Editing a nanobody against a flavodoxin-like protein

The target is a flavodoxin-like domain-containing protein from Candidatus Kryptonia.

Target sequence: MKILLAYFSFTGNTEKVSKLILKCLQESGINCDIFKIEPILKLKYLPWLFLSFIPGLPFPVKNLKLLNLGNYDAIILGSPKWSLSCPPVTYFIRFLKSERLKAKSSLRIFLFITYGGFGEDSYIQKLKKNLEECGFNVPIASKFKRSEIKDGKAIEGINKFCSEILLSLSPSHPNISKS

Starting nanobody, numbered sequentially along the chain: DVQLVESGGGLVQAGGSLRVSCAASGRTFSIAVMGWFRQAPGKEREFVAAIFWGDGSKYYADSVKGRFTISRDSAKNTVYLQMNSLKPEDTAVYYCAAKRKGRLGPFWRPSLYDYWGQGTQVTVSS

Here is the predicted structure of the unmutated complex.
């Protein structure tokens, strides 16, 4: 079982969630390869804000040639929610689409976002739909509020997300179904 | 800390129904997940059902799904397990368990639960 944990983080919240997911999976005997989505240029807040209002705008990401999707049974993809898009994540999703035929037919993508404002339900559904239209199976998509990440209240939601990932992957676990 | 008290066990005929309850007291703010486990003689304790306290998400072992329903009464800090269409295979001691906030790991593992009740016997006769 090989899992890729890929995330983009600007203010640290998505990274914090990613680290907790990694710890949860490690305590269950599962290790992930980690890919930090890094834009080729380090932009400040205002340029990113402006670009985030352009729907579907990609921004180039470093080191994509290091990824071979054929190696993975699953991808966990983490993104902050920005206005209309997160350009480095848009670029990464386009990379996944371009490499779809190299991926296992059984590959699953587990999606999460971190958010501060409103519109998170629509935003994550659009990301999920985009991935599904690229031919990927996205069985679980979760949202974590930034204030709850900072004060520790998100831990139980993160644990639920991690547990549902483990249930979706067929390692040694009891036969359990969500109601 | 947290104290858990089960009630409602008993003897029932196959095809019948039974409802068990678990009342939580003490530091109940610290509870993240409430679960039901069962142990038949000579077997390991096994997961039956769980409910997440925050959002009410419910999970069931496949062996009981469609027959058992977990529910809660937040005002009374009480969790229920409605068991319908009971089979002799459901005969076991049923334990209520509570997992604290902040514990990472899969909710179906008994070792992640910090508090346990004494158990209530459920016997299903053929």
């Amino acid at each position: 079982m090989k899992i890729l944990l890929a995330y983009f983080s600007f203010t640290g919240n998505t990274e914090k969630v990613s680290k907790l997911i990694l710890k949860c999976l490690q305590e269950s005997g599962i290790n992930c390869d980690i890919f930090k989505i890094e834009p080729i240029l380090k932009l400040k807040y205002l340029p990113w804000l402006f670009l985030s209002f352009i729907p579907g705008l990609p921004f180039p990401v470093k080191n994509l040639k290091l990824l071979n999707l054929g190696n993975y049974d699953a991808i966990i993809l983490g993104s902050p929610k920005w206005s209309l898009s997160c350009p480095p994540v848009t670029y990464f999703i386009r990379f996944l689409k371009s490499e779809r035929l190299k991926a296992k037919s059984s590959l699953r993508i587990f999606l999460f976002i971190t958010y501060g404002g409103f519109g998170e339900d629509s935003y994550i559904q659009k990301l999920k739909k985009n991935l599904e239209e690229c031919g990927f199976n996205v069985p679980i998509a979760s949202k974590f509020k930034r204030s709850e990440i900072k004060d520790g209240k998100a831990i139980e939601g993160i644990n639920k997300f991690c547990s549902e990932i483990l249930l979706s992957l067929s390692p040694s676990h009891p036969n359990i179904s969500k109601s | 800390d947290v104290q858990l008290v089960e009630s409602g066990g008993g003897l029932v005929q196959a095809g019948g129904s039974l409802r068990v309850s678990c009342a939580a007291s003490g530091r109940t703010f610290s509870i993240a997940v409430m679960g039901w486990f069962r142990q038949a003689p000579g077997k390991e304790r096994e997961f039956v059902a769980a409910i997440f306290w925050g959002d009410g998400s419910k999970y069931y072992a496949d062996s009981v799904k469609g027959r058992f329903t977990i529910s809660r009464d937040s005002a009374k800090n009480t969790v229920y397990l409605q068991m319908n269409s009971l089979k002799p295979e459901d005969t076991a001691v049923y334990y209520c368990a509570a997992k604290r906030k902040g514990r990472l790991g899969p909710f179906w593992r008994p070792s992640l639960y910090d508090y346990w009740g004494q158990g209530t016997q459920v016997t299903v006769s053929s």

All structures and binding effects described here are computed predictions, and none has been measured.

The first variant carries Ala32His + Leu104Trp, and the prediction is a large setback relative to the starting design, which serves as the reference until a variant surpasses it. In the reference, Ala32 of the binder's first recognition loop, CDR1, rests against target Glu156, and Leu104 of CDR3 lies against target Lys23. The variant cannot be placed on the target with confidence. Both new side chains are larger, so crowding is a plausible cause, but neither edit can be singled out. Both are dropped.

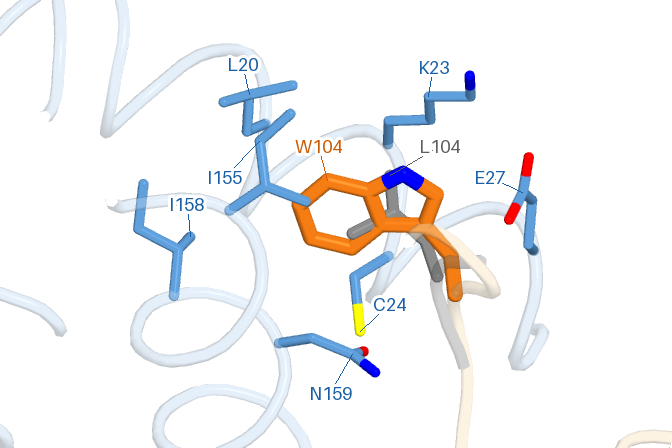
Leu104Trp is shown near target Leu20, Lys23, Cys24 and Ile155, with the old side chain in gray, the new one in orange and target residues in blue. Only one of the repeated predictions is pictured each time, with dashes for its possible hydrogen bonds; the description keeps to bonds found in a majority of the models.

Lys101Arg appears inconsequential for predicted binding. Lys101 in CDR3 only grazes target Glu156, whereas arginine settles against it more fully. The positive charge is conserved and no new salt bridge forms, which may be why the closer contact counts for little. The reference keeps its lysine.

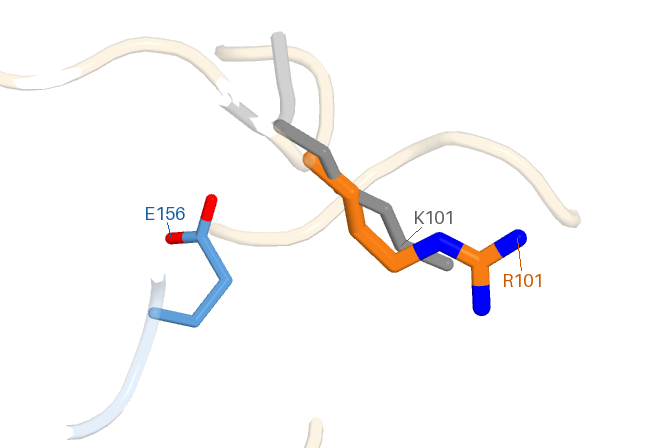
Lys101Arg is shown beside target Glu156.

The predicted effect of Lys101Leu on binding is neutral. Leucine also lies against target Glu156, although it has no charge to offer the carboxylate. Since lysine, arginine and leucine fare about equally, binder position 101 seems to contribute little through either charge or contact, and the edit is set aside.

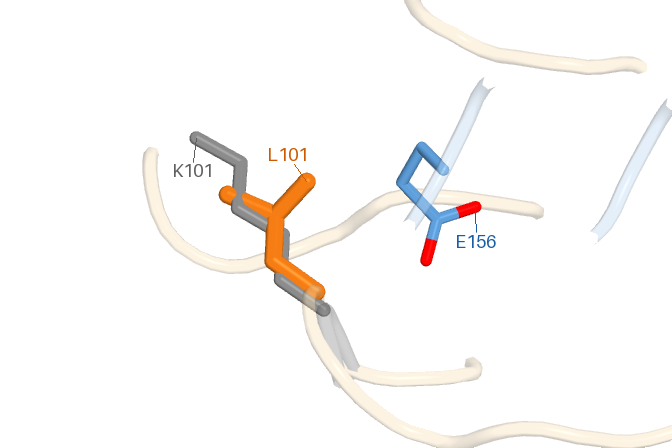
Lys101Leu is shown beside target Glu156.

Compared with the reference, Arg103Ala is predicted to be about equivalent. Arg103 in CDR3 makes only glancing contact with target Glu156 and Asn159, and alanine does the same. Shortening a residue to alanine removes most of its side chain while keeping its backbone, so the result suggests that the long, charged side chain is dispensable in this design. The reference is unchanged.

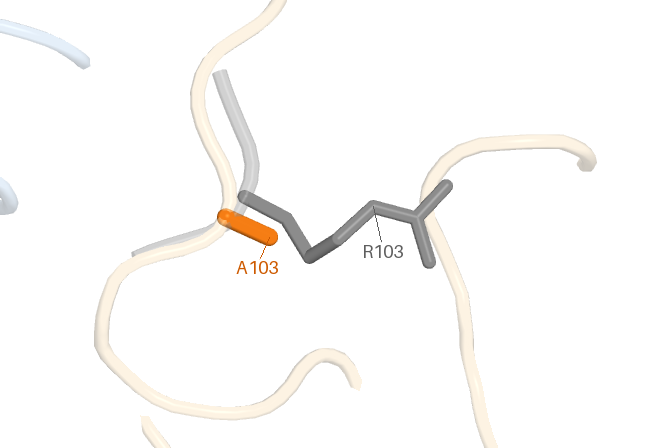
Arg103Ala is shown with no target residue near enough to be drawn.

With Phe52Tyr + Ser111Arg, predicted binding holds. At position 52 in CDR2, either aromatic ring lies against target Lys160, and at position 111 in CDR3, neither serine nor arginine keeps a lasting contact with the target. Binder Arg103 gains a backbone hydrogen bond to target Asn159, without a net benefit. The edits may each be neutral here or may offset one another, and the pair is not adopted.

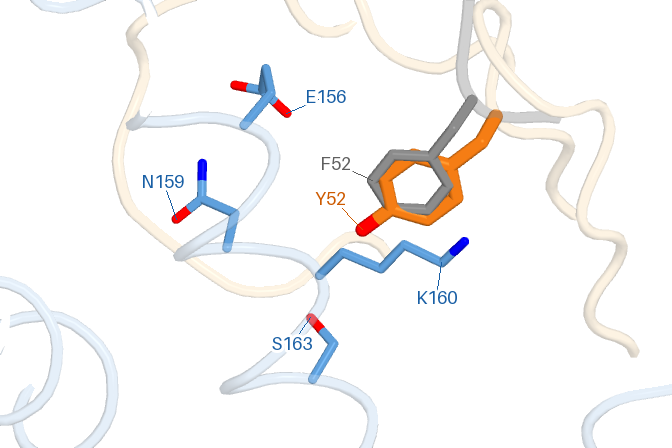
Phe52Tyr is shown with target Glu156, Asn159, Lys160 and Ser163.

Once Trp108Arg is introduced, the nanobody is predicted to become a weaker binder. Trp108 in CDR3 spreads across target Ser163, Leu166 and Leu167 on a helix, and His173, Pro174 and Ile176 beyond it. Of these, arginine retains only Leu167. Some contacts form elsewhere, but binder Phe47, Lys58 and Tyr59 lose interactions with the target's tail, from Ile176 to Ser179. A charged group is probably a poor partner for this largely nonpolar patch, and the edit is rejected.

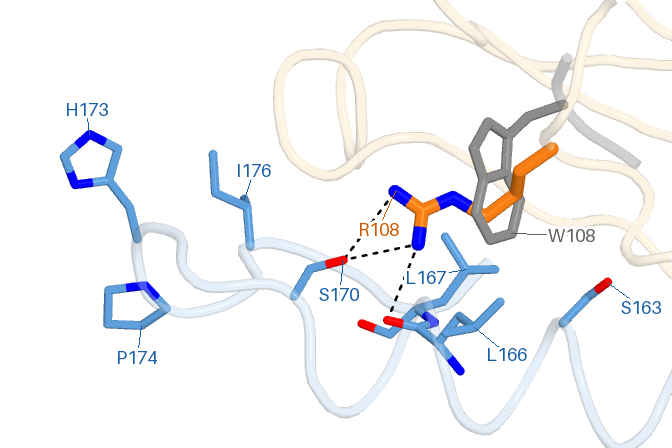
Trp108Arg is shown with target Ser163, Leu166, Leu167, His173, Pro174 and Ile176.

For Trp108Ile, the prediction is a large improvement. Isoleucine gives up much of the tryptophan's reach and touches just target Leu166 and Leu167, a good chemical match for a branched hydrocarbon. Nearby in the binder, Arg103 gains a backbone hydrogen bond to target Asn159, Pro106 meets target Ser163, and Phe107 meets target Lys160. Contacts with target Ile176, Ser177 and Ser179 are lost.

A reasonable inference is that a compact nonpolar residue lets CDR3 sit better against the helix, and that this matters more than holding the tail. Arginine produces some of the same neighboring gains yet fares worse, so removing the tryptophan is not enough in itself. The Trp108Ile variant becomes the reference.

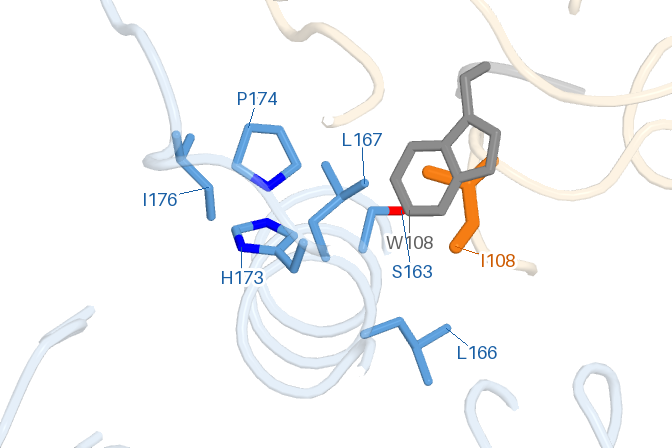
Trp108Ile is shown with target Ser163, Leu166, Leu167, His173, Pro174 and Ile176.

Pro106Ile appears detrimental to predicted binding. In the new reference, Pro106 of CDR3 sits between target Cys24 on one helix and Ser163 and Leu166 on another. Isoleucine keeps Cys24 and Ser163 and reaches target Cys162, but both it and binder Ile108 lose touch with target Leu166. The proline ring restricts the backbone and may hold the loop in a shape that serves its neighbors too. Proline stays.

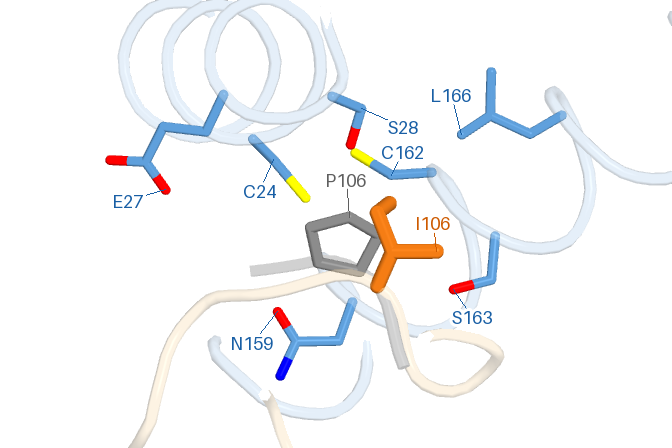
Pro106Ile is shown among target residues including Cys24, Cys162, Ser163 and Leu166.

The predicted effect of Arg103Tyr is strongly detrimental. Binder Arg103 now makes a backbone hydrogen bond to target Asn159, whereas the tyrosine variant yields no reliable model of the complex, so contacts cannot explain the loss. Because alanine is tolerated here in the starting design, difficulty accommodating the ring seems likelier than a need for positive charge, although the reference has since changed. The edit is discarded.

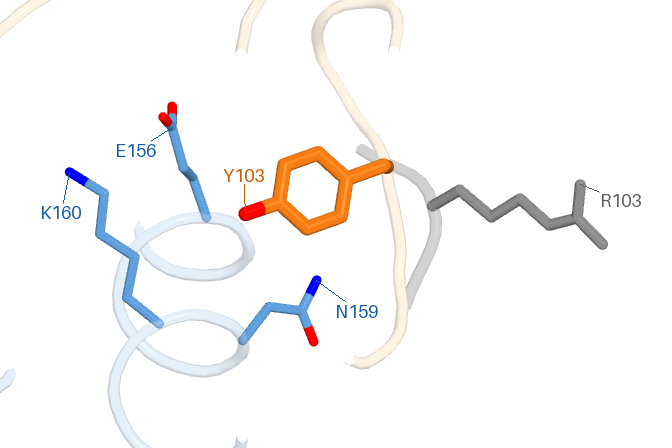
Arg103Tyr is shown with target Glu156, Asn159 and Lys160.

Against the reference, Leu104Arg + Gly105Leu is predicted to be far worse. Binder Leu104 occupies a mostly nonpolar site formed by target Leu20, Lys23, Cys24 and Ile155, while Gly105 makes a backbone hydrogen bond to target Asn159. With both replaced, the binding arrangement becomes uncertain. Arginine would bring a charge into that site beside a lysine, and leucine would add bulk where the loop runs close to the helix. Either could be responsible, and neither is kept.

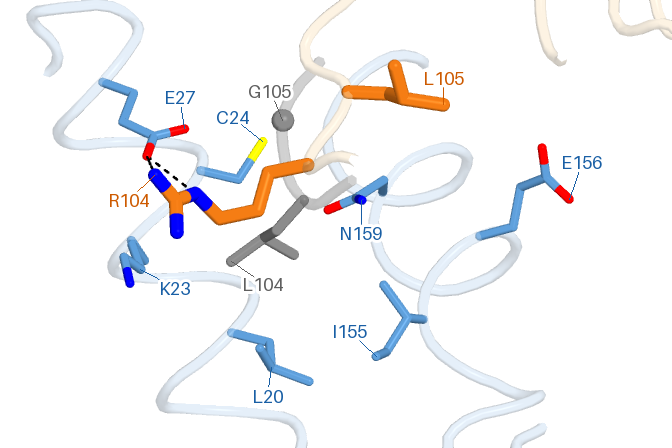
Leu104Arg + Gly105Leu is shown with target residues including Leu20, Lys23, Cys24, Ile155 and Asn159.

With Gly105Val alone, predicted binding worsens sharply. The backbone hydrogen bond to target Asn159 survives, binder Leu104 gains contact with target Ile158, and binder Phe107 loses contact with target Lys160. These modest shifts do not account for so large a loss. Glycine fits spaces and backbone angles that a branched residue cannot, so valine may strain the loop. Glycine is retained, and its replacement may also have contributed to the preceding result.

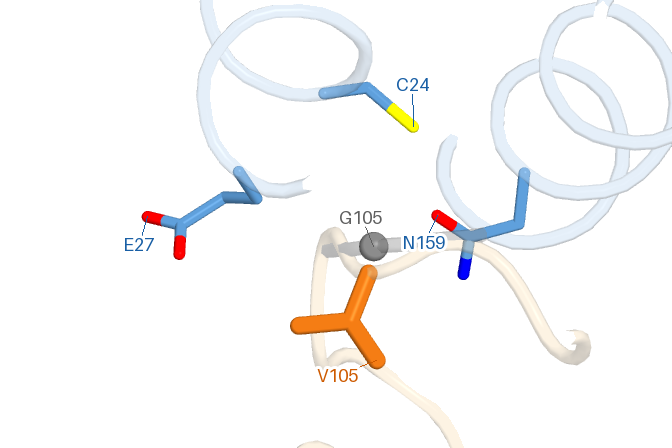
Gly105Val is shown with target Cys24, Glu27 and Asn159.

Once Ser57Trp is introduced, the nanobody is expected to bind more weakly. Ser57 in CDR2 only brushes target Lys160, and the much larger tryptophan does no more. The contacts leave the loss unexplained, though a large ring that finds no surface to cover would have little to offer. The reference stands.

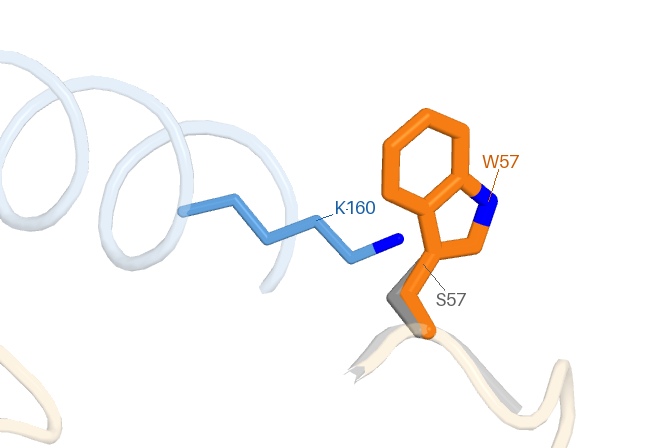
Ser57Trp is shown beside target Lys160.

For Phe52Tyr on its own, the prediction is an improvement. The ring still lies against target Lys160, whose hydrocarbon stem suits an aromatic partner, and elsewhere binder Arg109 gains a hydrogen bond to the backbone of target Glu27. Tyrosine adds a hydroxyl that may suit these polar surroundings, but the local contacts show no clear cause. The same edit gives no gain when paired with Ser111Arg in the design containing Trp108, so its value seems to depend on context. This variant becomes the reference.

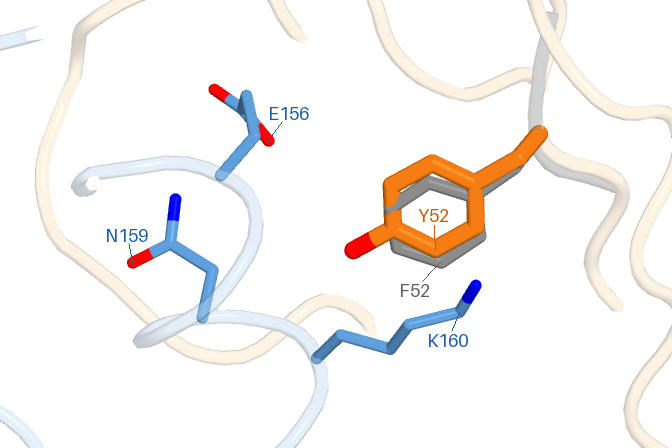
Phe52Tyr is shown with target Glu156, Asn159 and Lys160.

Ser57Asp + Ser111Arg appears beneficial to predicted binding. Where serine scarcely reaches target Lys160, binder Asp57 forms a salt bridge with it. Binder Arg111 replaces a serine with no stable contact and engages target Glu27, through both a salt bridge and a hydrogen bond to its backbone. Binder Tyr52 also settles against target Glu156, and Arg109 moves its hydrogen bond from target Glu27 to Ser28. In exchange, binder Tyr59 loses its hydrogen bond to target Glu164, and Phe107 leaves target Leu167.

Each edit places a charge opposite a complementary one, which probably explains the gain, although their shares cannot be separated. Arg111 finds no steady partner in the earlier design, suggesting that it needs the loop arrangement that accompanies Ile108 or the other changes. Both edits enter the reference.

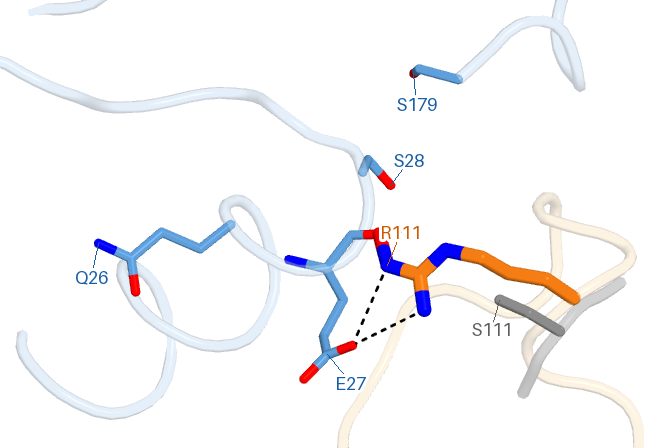
Ser111Arg is shown with target Gln26, Glu27, Ser28 and Ser179.

The predicted effect of Gly102Ser is detrimental. Serine preserves the backbone hydrogen bond from this CDR3 position to target Glu156, but the salt bridge between binder Arg111 and target Glu27 disappears. Even a small side chain may shift the loop enough to disturb a contact farther along it. The reference keeps glycine.

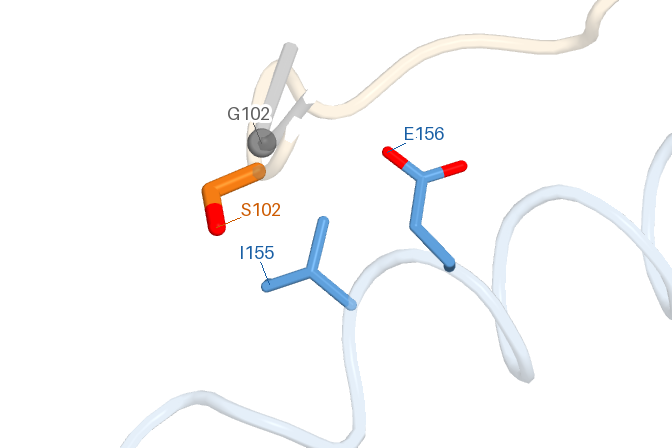
Gly102Ser is shown with target Ile155 and Glu156.

Relative to the reference, Tyr59Lys + Ile108Asn is predicted to be far worse. Tyr59 in CDR2 lies across target Lys160 and Glu164; lysine forms a salt bridge with Glu164 but gives up Lys160. Binder Asn108 touches target Ser163 and Leu167 and loses Leu166, putting a polar amide where isoleucine offers hydrocarbon. Binder Asp57 draws against target Lys160 but also approaches the like charge of target Glu164. The hydrogen bond from binder Tyr52 to target Glu156 is lost, as is the salt bridge from binder Arg111 to target Glu27. A polar mismatch at position 108 would agree with the Trp108Arg result, but either edit may contribute, and both are dropped.

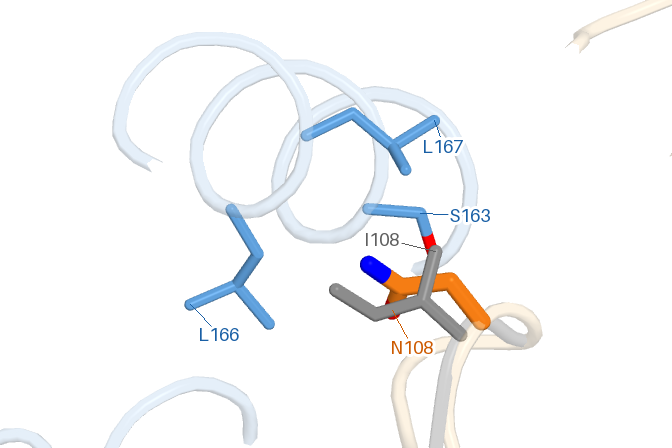
Ile108Asn is shown with target Ser163, Leu166 and Leu167.

The best design overall carries Phe52Tyr + Ser57Asp + Trp108Ile + Ser111Arg. It is predicted to bind far better than the starting nanobody, and its interface is modelled with confidence.

Final sequence: DVQLVESGGGLVQAGGSLRVSCAASGRTFSIAVMGWFRQAPGKEREFVAAIYWGDGDKYYADSVKGRFTISRDSAKNTVYLQMNSLKPEDTAVYYCAAKRKGRLGPFIRPRLYDYWGQGTQVTVSS

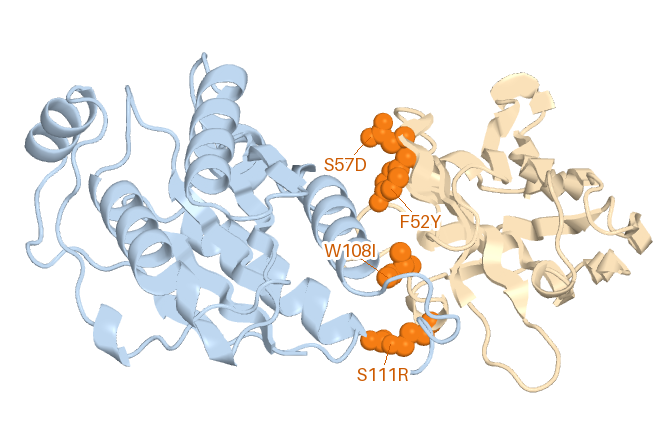
The final complex is shown with the target in pale blue, the binder in pale orange and the side chains that differ from the start as orange spheres.

The predictions favor a binder whose CDR3 fits closely against two target helices, one bearing Leu20 to Ser28 and the other Ile155 to Leu167. At the center they favor nonpolar binder residues of moderate size: Leu104 against target Lys23, Cys24 and Ile155, Pro106 against target Cys24, Ser163 and Leu166, and Ile108 against target Leu166 and Leu167. Binder Phe107, never varied, adjoins target Lys160 and Ser163. Backbone hydrogen bonds tie binder positions 102, 103 and 105 to target Glu156 and Asn159, with glycine preferred at 102 and 105.

Around this center, the predictions favor aromatic rings and complementary charges. Binder Tyr52 and Tyr59 lie against target Lys160, binder Asp55 and Asp57 pair with its charge, and binder Arg111 pairs with target Glu27. Binder position 101 seems tolerant. The changes to avoid, on these predictions, are adding side chains at the two glycines, replacing Pro106, placing bulky rings at 57 or 103, and putting a charge at 108. Less certainly, because they occur only in paired edits, a polar amide at 108 and a larger or charged residue at 104 are also disfavored. Contacts with the target's tail appear expendable when the fit against the helices improves.